Engineer: The target is an SCP domain-containing protein from Angiostrongylus: MFRIAMTVFCCALLQSSECNGGFKKPFGCQGSAISDQTRDDVLSFFNFIRARVALGQYREFGLSSASDMNKLRWDCDLEAVAKGSVLDCPERASFSASTNAVNFNYYGPYMAEEVLRSPITASMWKWIGIANAGWPADNVFNGNEALRSFANMISANATAAGCYSATCKDRASSACFFSQPEVQVGTLVYSSGNPCGNAGQCTSPKSGLCENGLCVIAV

The starting nanobody, numbered sequentially, is: EVQLVESGGGLVQPGGSLRLSCAASGVTSSFYTMGWFRQAPGKGREFVATHSNDGGSDRTNYADSVKGRFTISRDNAGNSVYLQMNSLRAEDTAVYYCLFNYGDVSNFFRIYTYWGQGTQVTVSS

Here is the predicted structure of the unmutated complex.
Amino acid sequence: MFRIAMTVFCCALLQSSECNGGFKKPFGCQGSAISDQTRDDVLSFFNFIRARVALGQYREFGLSSASDMNKLRWDCDLEAVAKGSVLDCPERASFSASTNAVNFNYYGPYMAEEVLRSPITASMWKWIGIANAGWPADNVFNGNEALRSFANMISANATAAGCYSATCKDRASSACFFSQPEVQVGTLVYSSGNPCGNAGQCTSPKSGLCENGLCVIAV
Amino acid sequence: EVQLVESGGGLVQPGGSLRLSCAASGVTSSFYTMGWFRQAPGKGREFVATHSNDGGSDRTNYADSVKGRFTISRDNAGNSVYLQMNSLRAEDTAVYYCLFNYGDVSNFFRIYTYWGQGTQVTVSS
């Protein structure tokens, strides 16, 4: 809210095509090297994958359609936790907030140039888990570590994510934290069913809208 | 666009071997998965084996039912993937589909999935 006035003022003064007739609301995260464009791109990718699962568009990989899949928002506190977890480009996740699910990735020396330009985007490719598409038919996490990062991304109960990526000369560490706990063996990742839309409805008490098969939490 | 050419299926007795090939043309990427899924009559398509690169090192992954019997490999030019199938069993009978899945990070989070037409593998006496 309080940043809307600054955004409006900047767009009115700049007269650029990026400010053509409207203003994007800033995410409001403080003191960060990642841009709002990067946040939007990452968040849009998570919601793209979640929407495709919900709408039954990954059946060829064994994923059923989903009921009550939430649309993620960005969370600056989760971003701050991610930032702390990647400082100095560790090879493995250090102790971090133990209650939140985390996807972590490290790239060491001798990696492709495009990885160093955008380690977070390369990491997101790795986390979608298409290479390991032996998805359990009952949507219950079976302990296959090749599926854990993907399970965290498509957990229906998640409502928020925050990410950060650090680059250290020829190394990079990237992390995304999610609002829900780390997926555990025996835990249902999402319920099979009809996605929200004209025929389906979200059961969340605060969900007022459906967008592309995803339940939008009203704030 | 990407073209996938599969070969190597056929009829074989239990305990025999076959080698499947899949040649891809039209794109190179540092972010890809190539491999094989299979579909038996009356069943859904199931994961068999993949070879992938995520901008770092190559990785292989196998379904539990084929570990130790099947080996996936890729030629160094990166245009072909092979599935060596040894110690074949009747339950390996299926249509085997080549998968090519890749990411285009220059066109921001575009993911492309291509399947071959399938090649029949039949294991029977």

Analyst: All structures and outcomes here are computed, not measured, with each substitution judged by how a model scores the predicted interface.

Engineer: What does the binder substitution set p.Tyr32His/p.Gly55Ala/p.Leu99Gln do?

Analyst: Tyr32 grazes target Trp125, Gly55 hydrogen-bonds backbone to backbone with target Ala112, and Leu99 rests against target Phe61. The variant ranks far worse than the start and has no reliable pose. Position 55 may lack room for a side chain, but this step cannot isolate that.

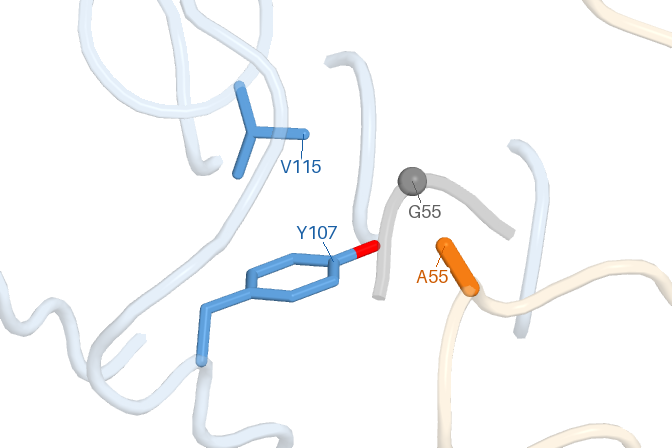
Binder p.Gly55Ala is overlaid on the earlier pose, old residue gray and new orange, with target Tyr107 and Val115 blue. These views use one predicted model apiece and draw its polar contacts as dashes; only those that persist from model to model count as bonds in the text.

Engineer: What about p.Val105Phe?

Analyst: Val105 contacts target Glu114. Predicted affinity decreases sharply, so the start remains the incumbent. The binder cannot be placed confidently, and the contacts do not explain why.

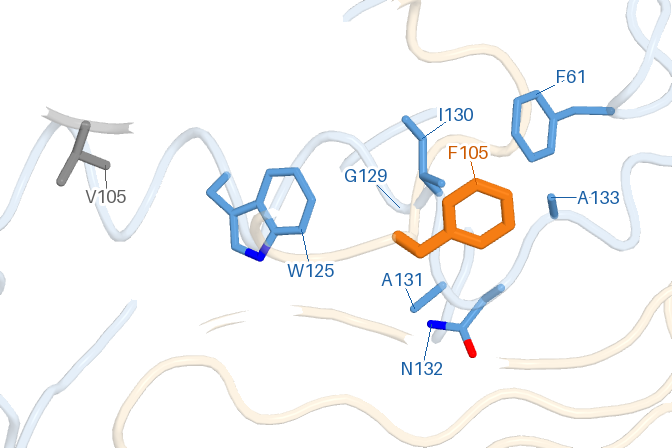
Binder p.Val105Phe is overlaid on the earlier pose, with target Phe61, Trp125 and Asn132.

Engineer: And p.Ser30Gly/p.Phe108Leu/p.Phe109Met?

Analyst: Ser30 hydrogen-bonds to target Glu114, Phe108 touches target Asp41 and Thr121, and Phe109 meets target Phe45, Thr121 and Met124. The combination is far inferior by the score. Its pose is uncertain, and no single substitution can be blamed.

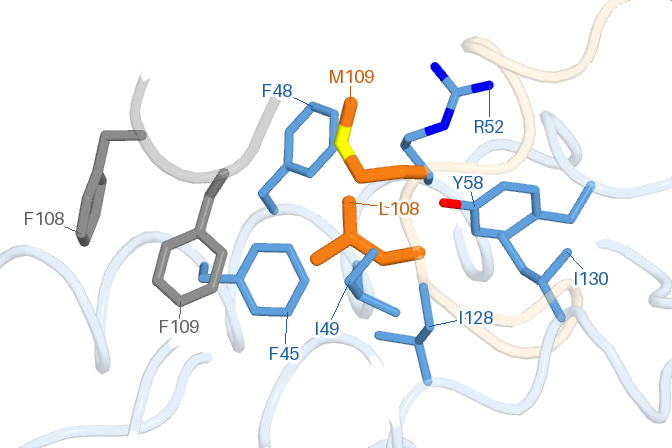
Binder p.Phe108Leu/p.Phe109Met is superposed on the earlier pose, with target Phe45, Phe48 and Ile128.

Engineer: How does p.Ser30Arg/p.Ser52Gln/p.Phe108Pro fare?

Analyst: Ser30 and Phe108 have those same partners, while Ser52 in CDR2 has no stable one. This is predicted to be very harmful. No dependable pose emerges; proline might distort CDR3, though either other change could be responsible.

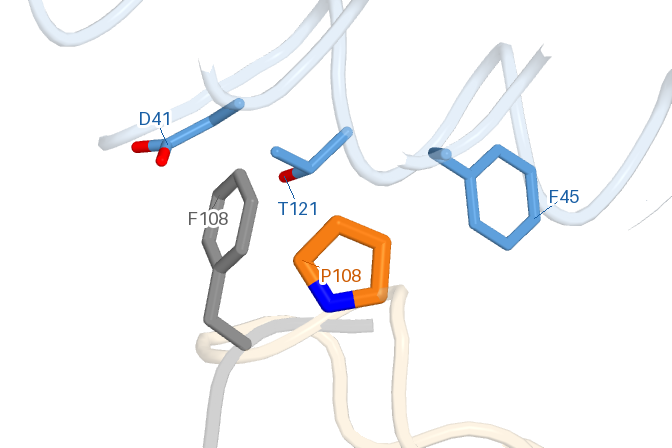
Binder p.Phe108Pro is laid onto the earlier pose, with target Asp41, Phe45 and Thr121.

Engineer: What happens with p.Gly103Phe?

Analyst: Gly103, in CDR3, only brushes target Trp125. The variant ranks better and becomes the incumbent. The new ring lies against target Phe45, Thr121 and Trp125, probably filling a largely nonpolar space that glycine leaves empty. Elsewhere, binder Asp54 trades its salt bridge with target Lys126 for a hydrogen bond to Trp125.

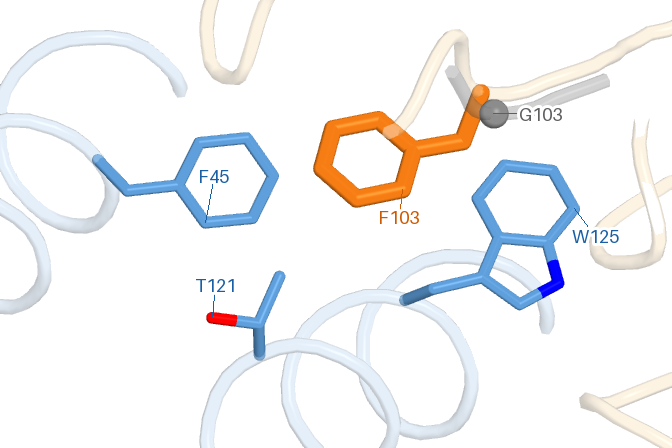
Binder p.Gly103Phe appears with target Phe45, Thr121 and Trp125.

Engineer: On that background, what does p.Phe31Trp/p.Thr33Ile/p.Tyr102Glu do?

Analyst: Phe31, in CDR1, nestles among target Glu114, Val115, Ala122 and Trp125; Thr33 contacts target Trp125 and Asn132; Tyr102 skims that tryptophan. The result is far inferior by the score, with no trustworthy pose. Tryptophan may be too bulky at 31, but its effect is not isolated.

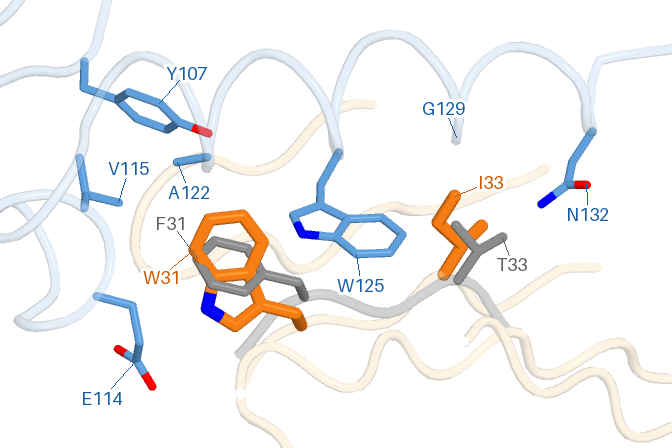
Binder p.Phe31Trp/p.Thr33Ile appears with target Glu114, Val115, Trp125 and Asn132.

Engineer: What comes of p.Ile111Pro?

Analyst: Ile111 sits against target Phe45 and Ile128. Predicted affinity decreases greatly. Proline touches target Phe48 instead, and despite new contacts elsewhere, binder Ser30, Asn53 and Asp54 lose hydrogen bonds. Its constrained backbone may reshape CDR3 and disturb the other loops.

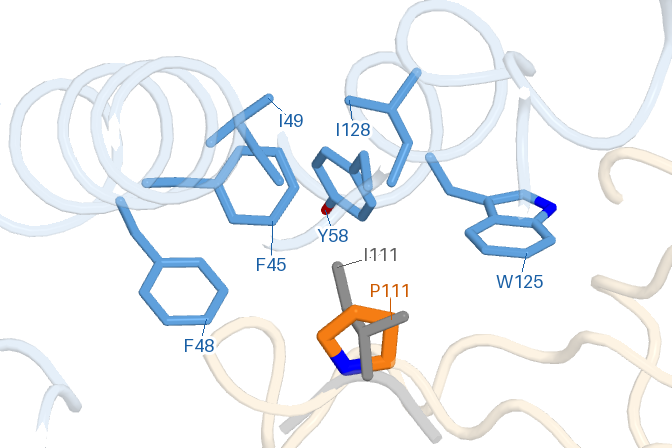
Binder p.Ile111Pro is shown with target Phe45, Phe48 and Ile128.

Engineer: What about p.Asp54Val/p.Arg59His/p.Phe103Glu?

Analyst: Asp54 hydrogen-bonds to target Tyr107 and Trp125, Arg59 bonds to the backbone of target Lys126, and Phe103 covers target Phe45, Thr121 and Trp125. This step ranks far worse, leaving the pose unresolved. A charge in that nonpolar patch is plausibly costly, as is losing polar CDR2 contacts.

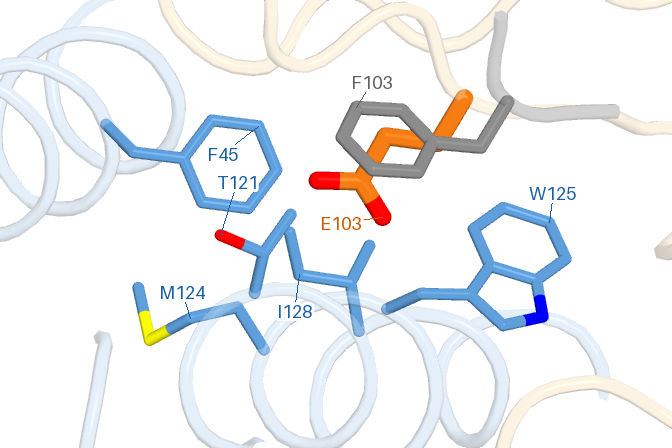
Binder p.Phe103Glu is overlaid on the earlier pose, with target Phe45, Thr121 and Trp125.

Engineer: And p.Ser52Thr/p.Phe108Arg/p.Phe109Pro?

Analyst: In the incumbent, Ser52 and Phe108 lack persistent partners, and Phe109 touches target Phe45. The set is predicted to be helpful, and all three carry forward. Thr52 hydrogen-bonds to target Asn132. Arg108 forms salt bridges with target Asp40 and Asp41 and a hydrogen bond with Ser44, while Pro109 fits against target Asp41, Phe45, Thr121 and Met124. A positive charge likely suits this acidic stretch of helix, although the credit cannot be divided.

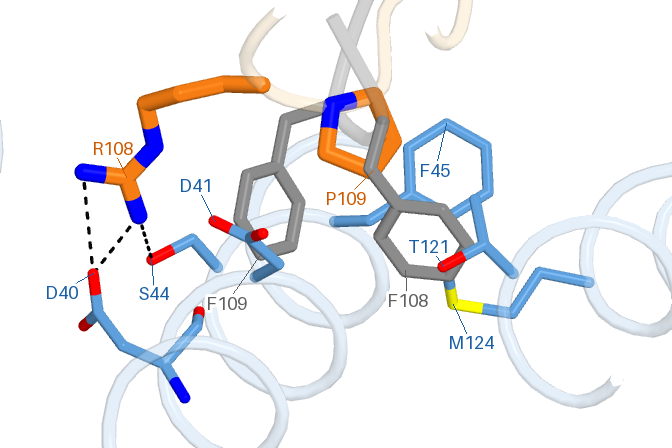
Binder p.Phe108Arg/p.Phe109Pro appears with target Asp40, Asp41, Ser44 and Phe45, the old binder overlaid on the new pose.

Engineer: How does p.Asn101Thr/p.Val105Phe/p.Ile111Val fare?

Analyst: Asn101 contacts target Trp125, Val105 now meets target Thr121, and Ile111 touches target Phe45, Trp125 and Ile128. Predicted affinity increases, making this the incumbent. Phe105 spreads across target Glu114, Thr121 and Ala122, Val111 keeps target Phe45, and Thr101 only grazes target Trp125. Since p.Val105Phe alone ranks far worse on the starting design, its effect apparently depends on its neighbors, whether changed here or earlier.

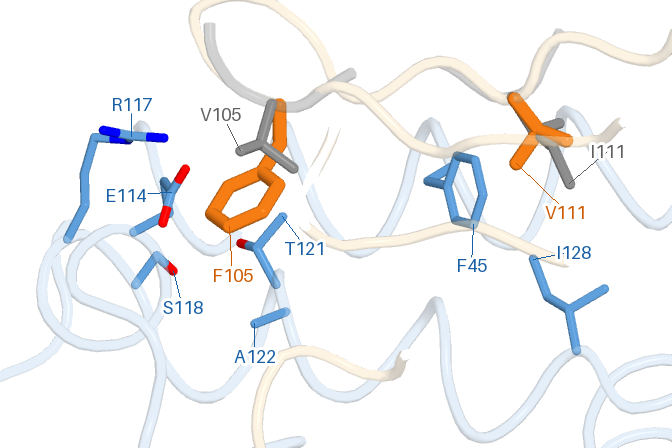
Binder p.Val105Phe/p.Ile111Val is shown with target Phe45, Glu114, Thr121 and Ala122.

Engineer: What follows from p.Ser30Val/p.Thr52Asn/p.Gly55Tyr?

Analyst: Ser30 lightly touches target Ala112 and Glu114, Thr52 bonds to target Asn132, and Gly55 pairs with the backbone of target Ala112. The variant is far inferior by the score and cannot be positioned reliably. As with alanine, a side chain at 55 may obstruct the backbone pairing, though neither is tested alone.

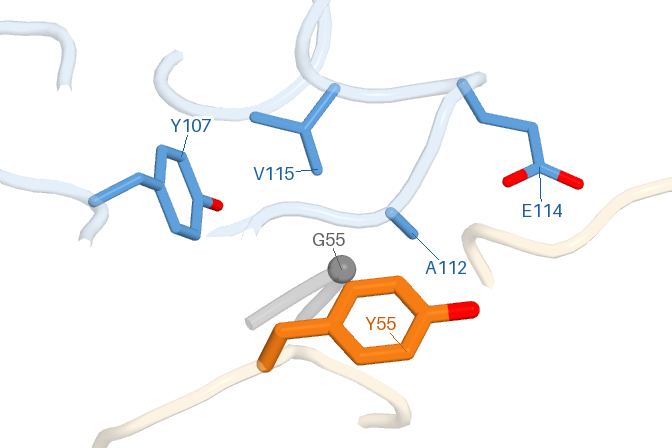
Binder p.Gly55Tyr appears with target Tyr107, Ala112, Glu114 and Val115.

Engineer: And p.Phe31Tyr/p.Tyr32Arg/p.Val111Ala?

Analyst: Phe31 lies among target Glu114, Val115, Ala122 and Trp125, Tyr32 brushes that tryptophan, and Val111 meets target Phe45. These changes are predicted to be very harmful. Without a credible pose, a buried hydroxyl, a new charge and reduced packing all remain possible causes.

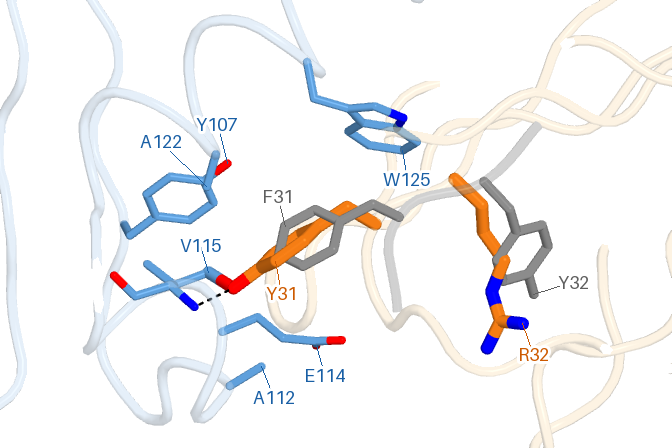
Binder p.Phe31Tyr/p.Tyr32Arg is drawn with target Glu114, Val115, Ala122 and Trp125.

Engineer: What does p.Phe31Arg do alone?

Analyst: It replaces the same ring in the same site, and ranks far worse. Arginine retains only target Trp125, the pose shifts, and binder Thr33, Arg45 and Phe47 lose contacts. This suggests that the ring helps seat the whole nanobody in a way a flexible, charged chain cannot.

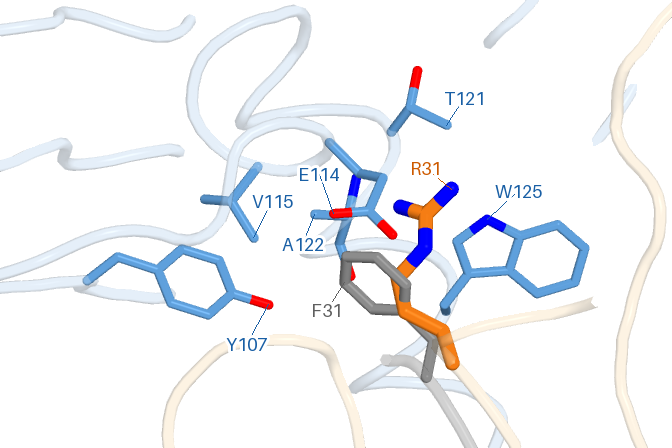
Binder p.Phe31Arg appears with target Glu114, Val115, Ala122 and Trp125.

Engineer: What about p.Tyr102Phe?

Analyst: Tyr102 makes glancing contact with target Trp125. The substitution is predicted to be harmless, ranking about level, and the incumbent stays. Phenylalanine touches just as lightly, so the hydroxyl seems dispensable, although binder Asn61 loses its hydrogen bond to target Asn132.

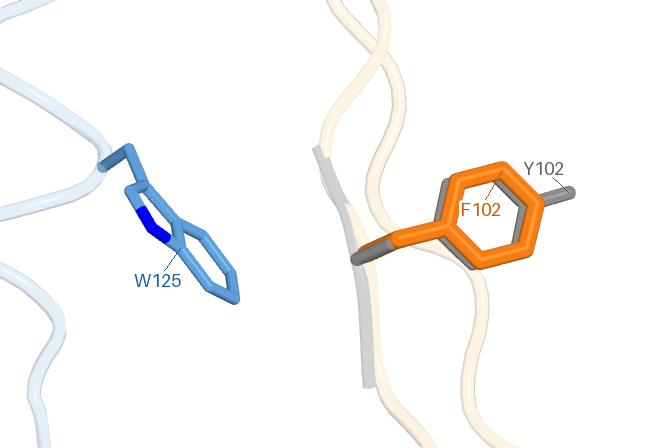
Binder p.Tyr102Phe is shown with target Trp125.

Engineer: How does p.Tyr32Gly/p.Arg108Ser/p.Arg110Asn fare?

Analyst: Tyr32 and Arg110 skim target Trp125 and Phe45, respectively. Arg108 engages target Asp40, Asp41 and Ser44, though near the like charge of target Lys24. Predicted affinity decreases steeply. Ser108 has no lasting partner, while Gly32 and Asn110 merely graze the target. Lost salt bridges are a likely contributor, and glycine may also loosen CDR1, where Phe31 and Thr33 lose contacts.

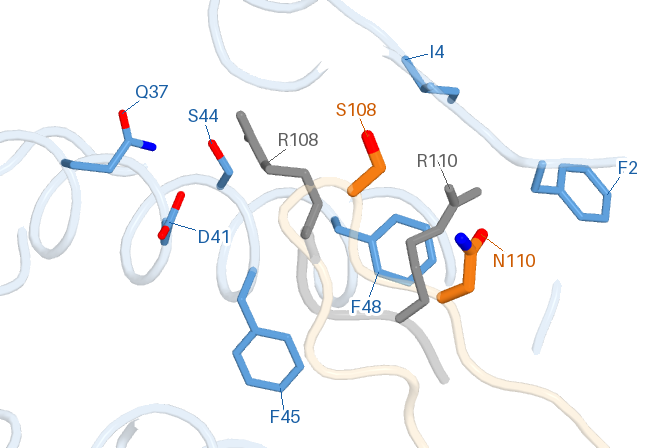
Binder p.Arg108Ser/p.Arg110Asn appears with target Asp41, Ser44, Phe45 and Phe48.

Engineer: And p.Phe31Leu/p.Asp54Asn/p.Arg59Lys?

Analyst: Phe31 occupies its usual site, Asp54 has a backbone bond to target Tyr107 and a salt bridge to target Lys126, and Arg59 brushes target Lys126 and Asn132. The variant ranks far worse. Leu31 keeps target Glu114 and Ala122 but loses Val115, meeting Trp125 through a backbone bond. Asn54 touches both former partners without those bonds, and Lys59 grazes target Ala146. Losing the ring and the negative charge could both matter.

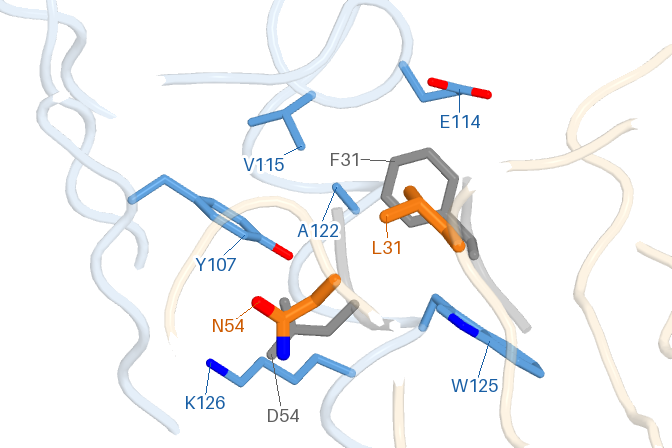
Binder p.Phe31Leu/p.Asp54Asn is drawn with target Tyr107, Val115, Trp125 and Lys126.

Engineer: Which design is best overall?

Analyst: The incumbent, carrying p.Ser52Thr/p.Asn101Thr/p.Gly103Phe/p.Val105Phe/p.Phe108Arg/p.Phe109Pro/p.Ile111Val, is far superior to the start by the score and has a confidently predicted interface: EVQLVESGGGLVQPGGSLRLSCAASGVTSSFYTMGWFRQAPGKGREFVATHTNDGGSDRTNYADSVKGRFTISRDNAGNSVYLQMNSLRAEDTAVYYCLFTYFDFSNRPRVYTYWGQGTQVTVSS

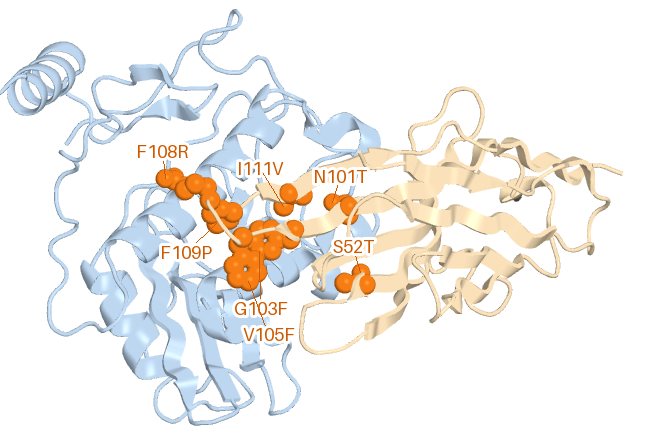
The whole complex shows the target pale blue, the binder pale orange and the substituted side chains as orange spheres.

Engineer: What does this target want from a binder?

Analyst: The predictions favor phenylalanine at binder positions 31 and 103, both against target Trp125; these have support from single substitutions. Evidence from combinations favors Arg108 facing target Asp40 and Asp41, compact nonpolar Pro109 and Val111 on target Phe45, and Phe105 given suitable neighbors. In CDR2, the favored pattern is Thr52 bonding to target Asn132, acidic Asp54 beside target Lys126, and Gly55 against the backbone of target Ala112. Binder Phe37, Leu99, Thr113 and Trp115 cover target Phe61.

The predictions disfavor arginine at 31 and proline at 111. Less certainly, they argue against other replacements of Phe31, side chains at 55, a negative charge at 103, and removing the charges at 54 and 108.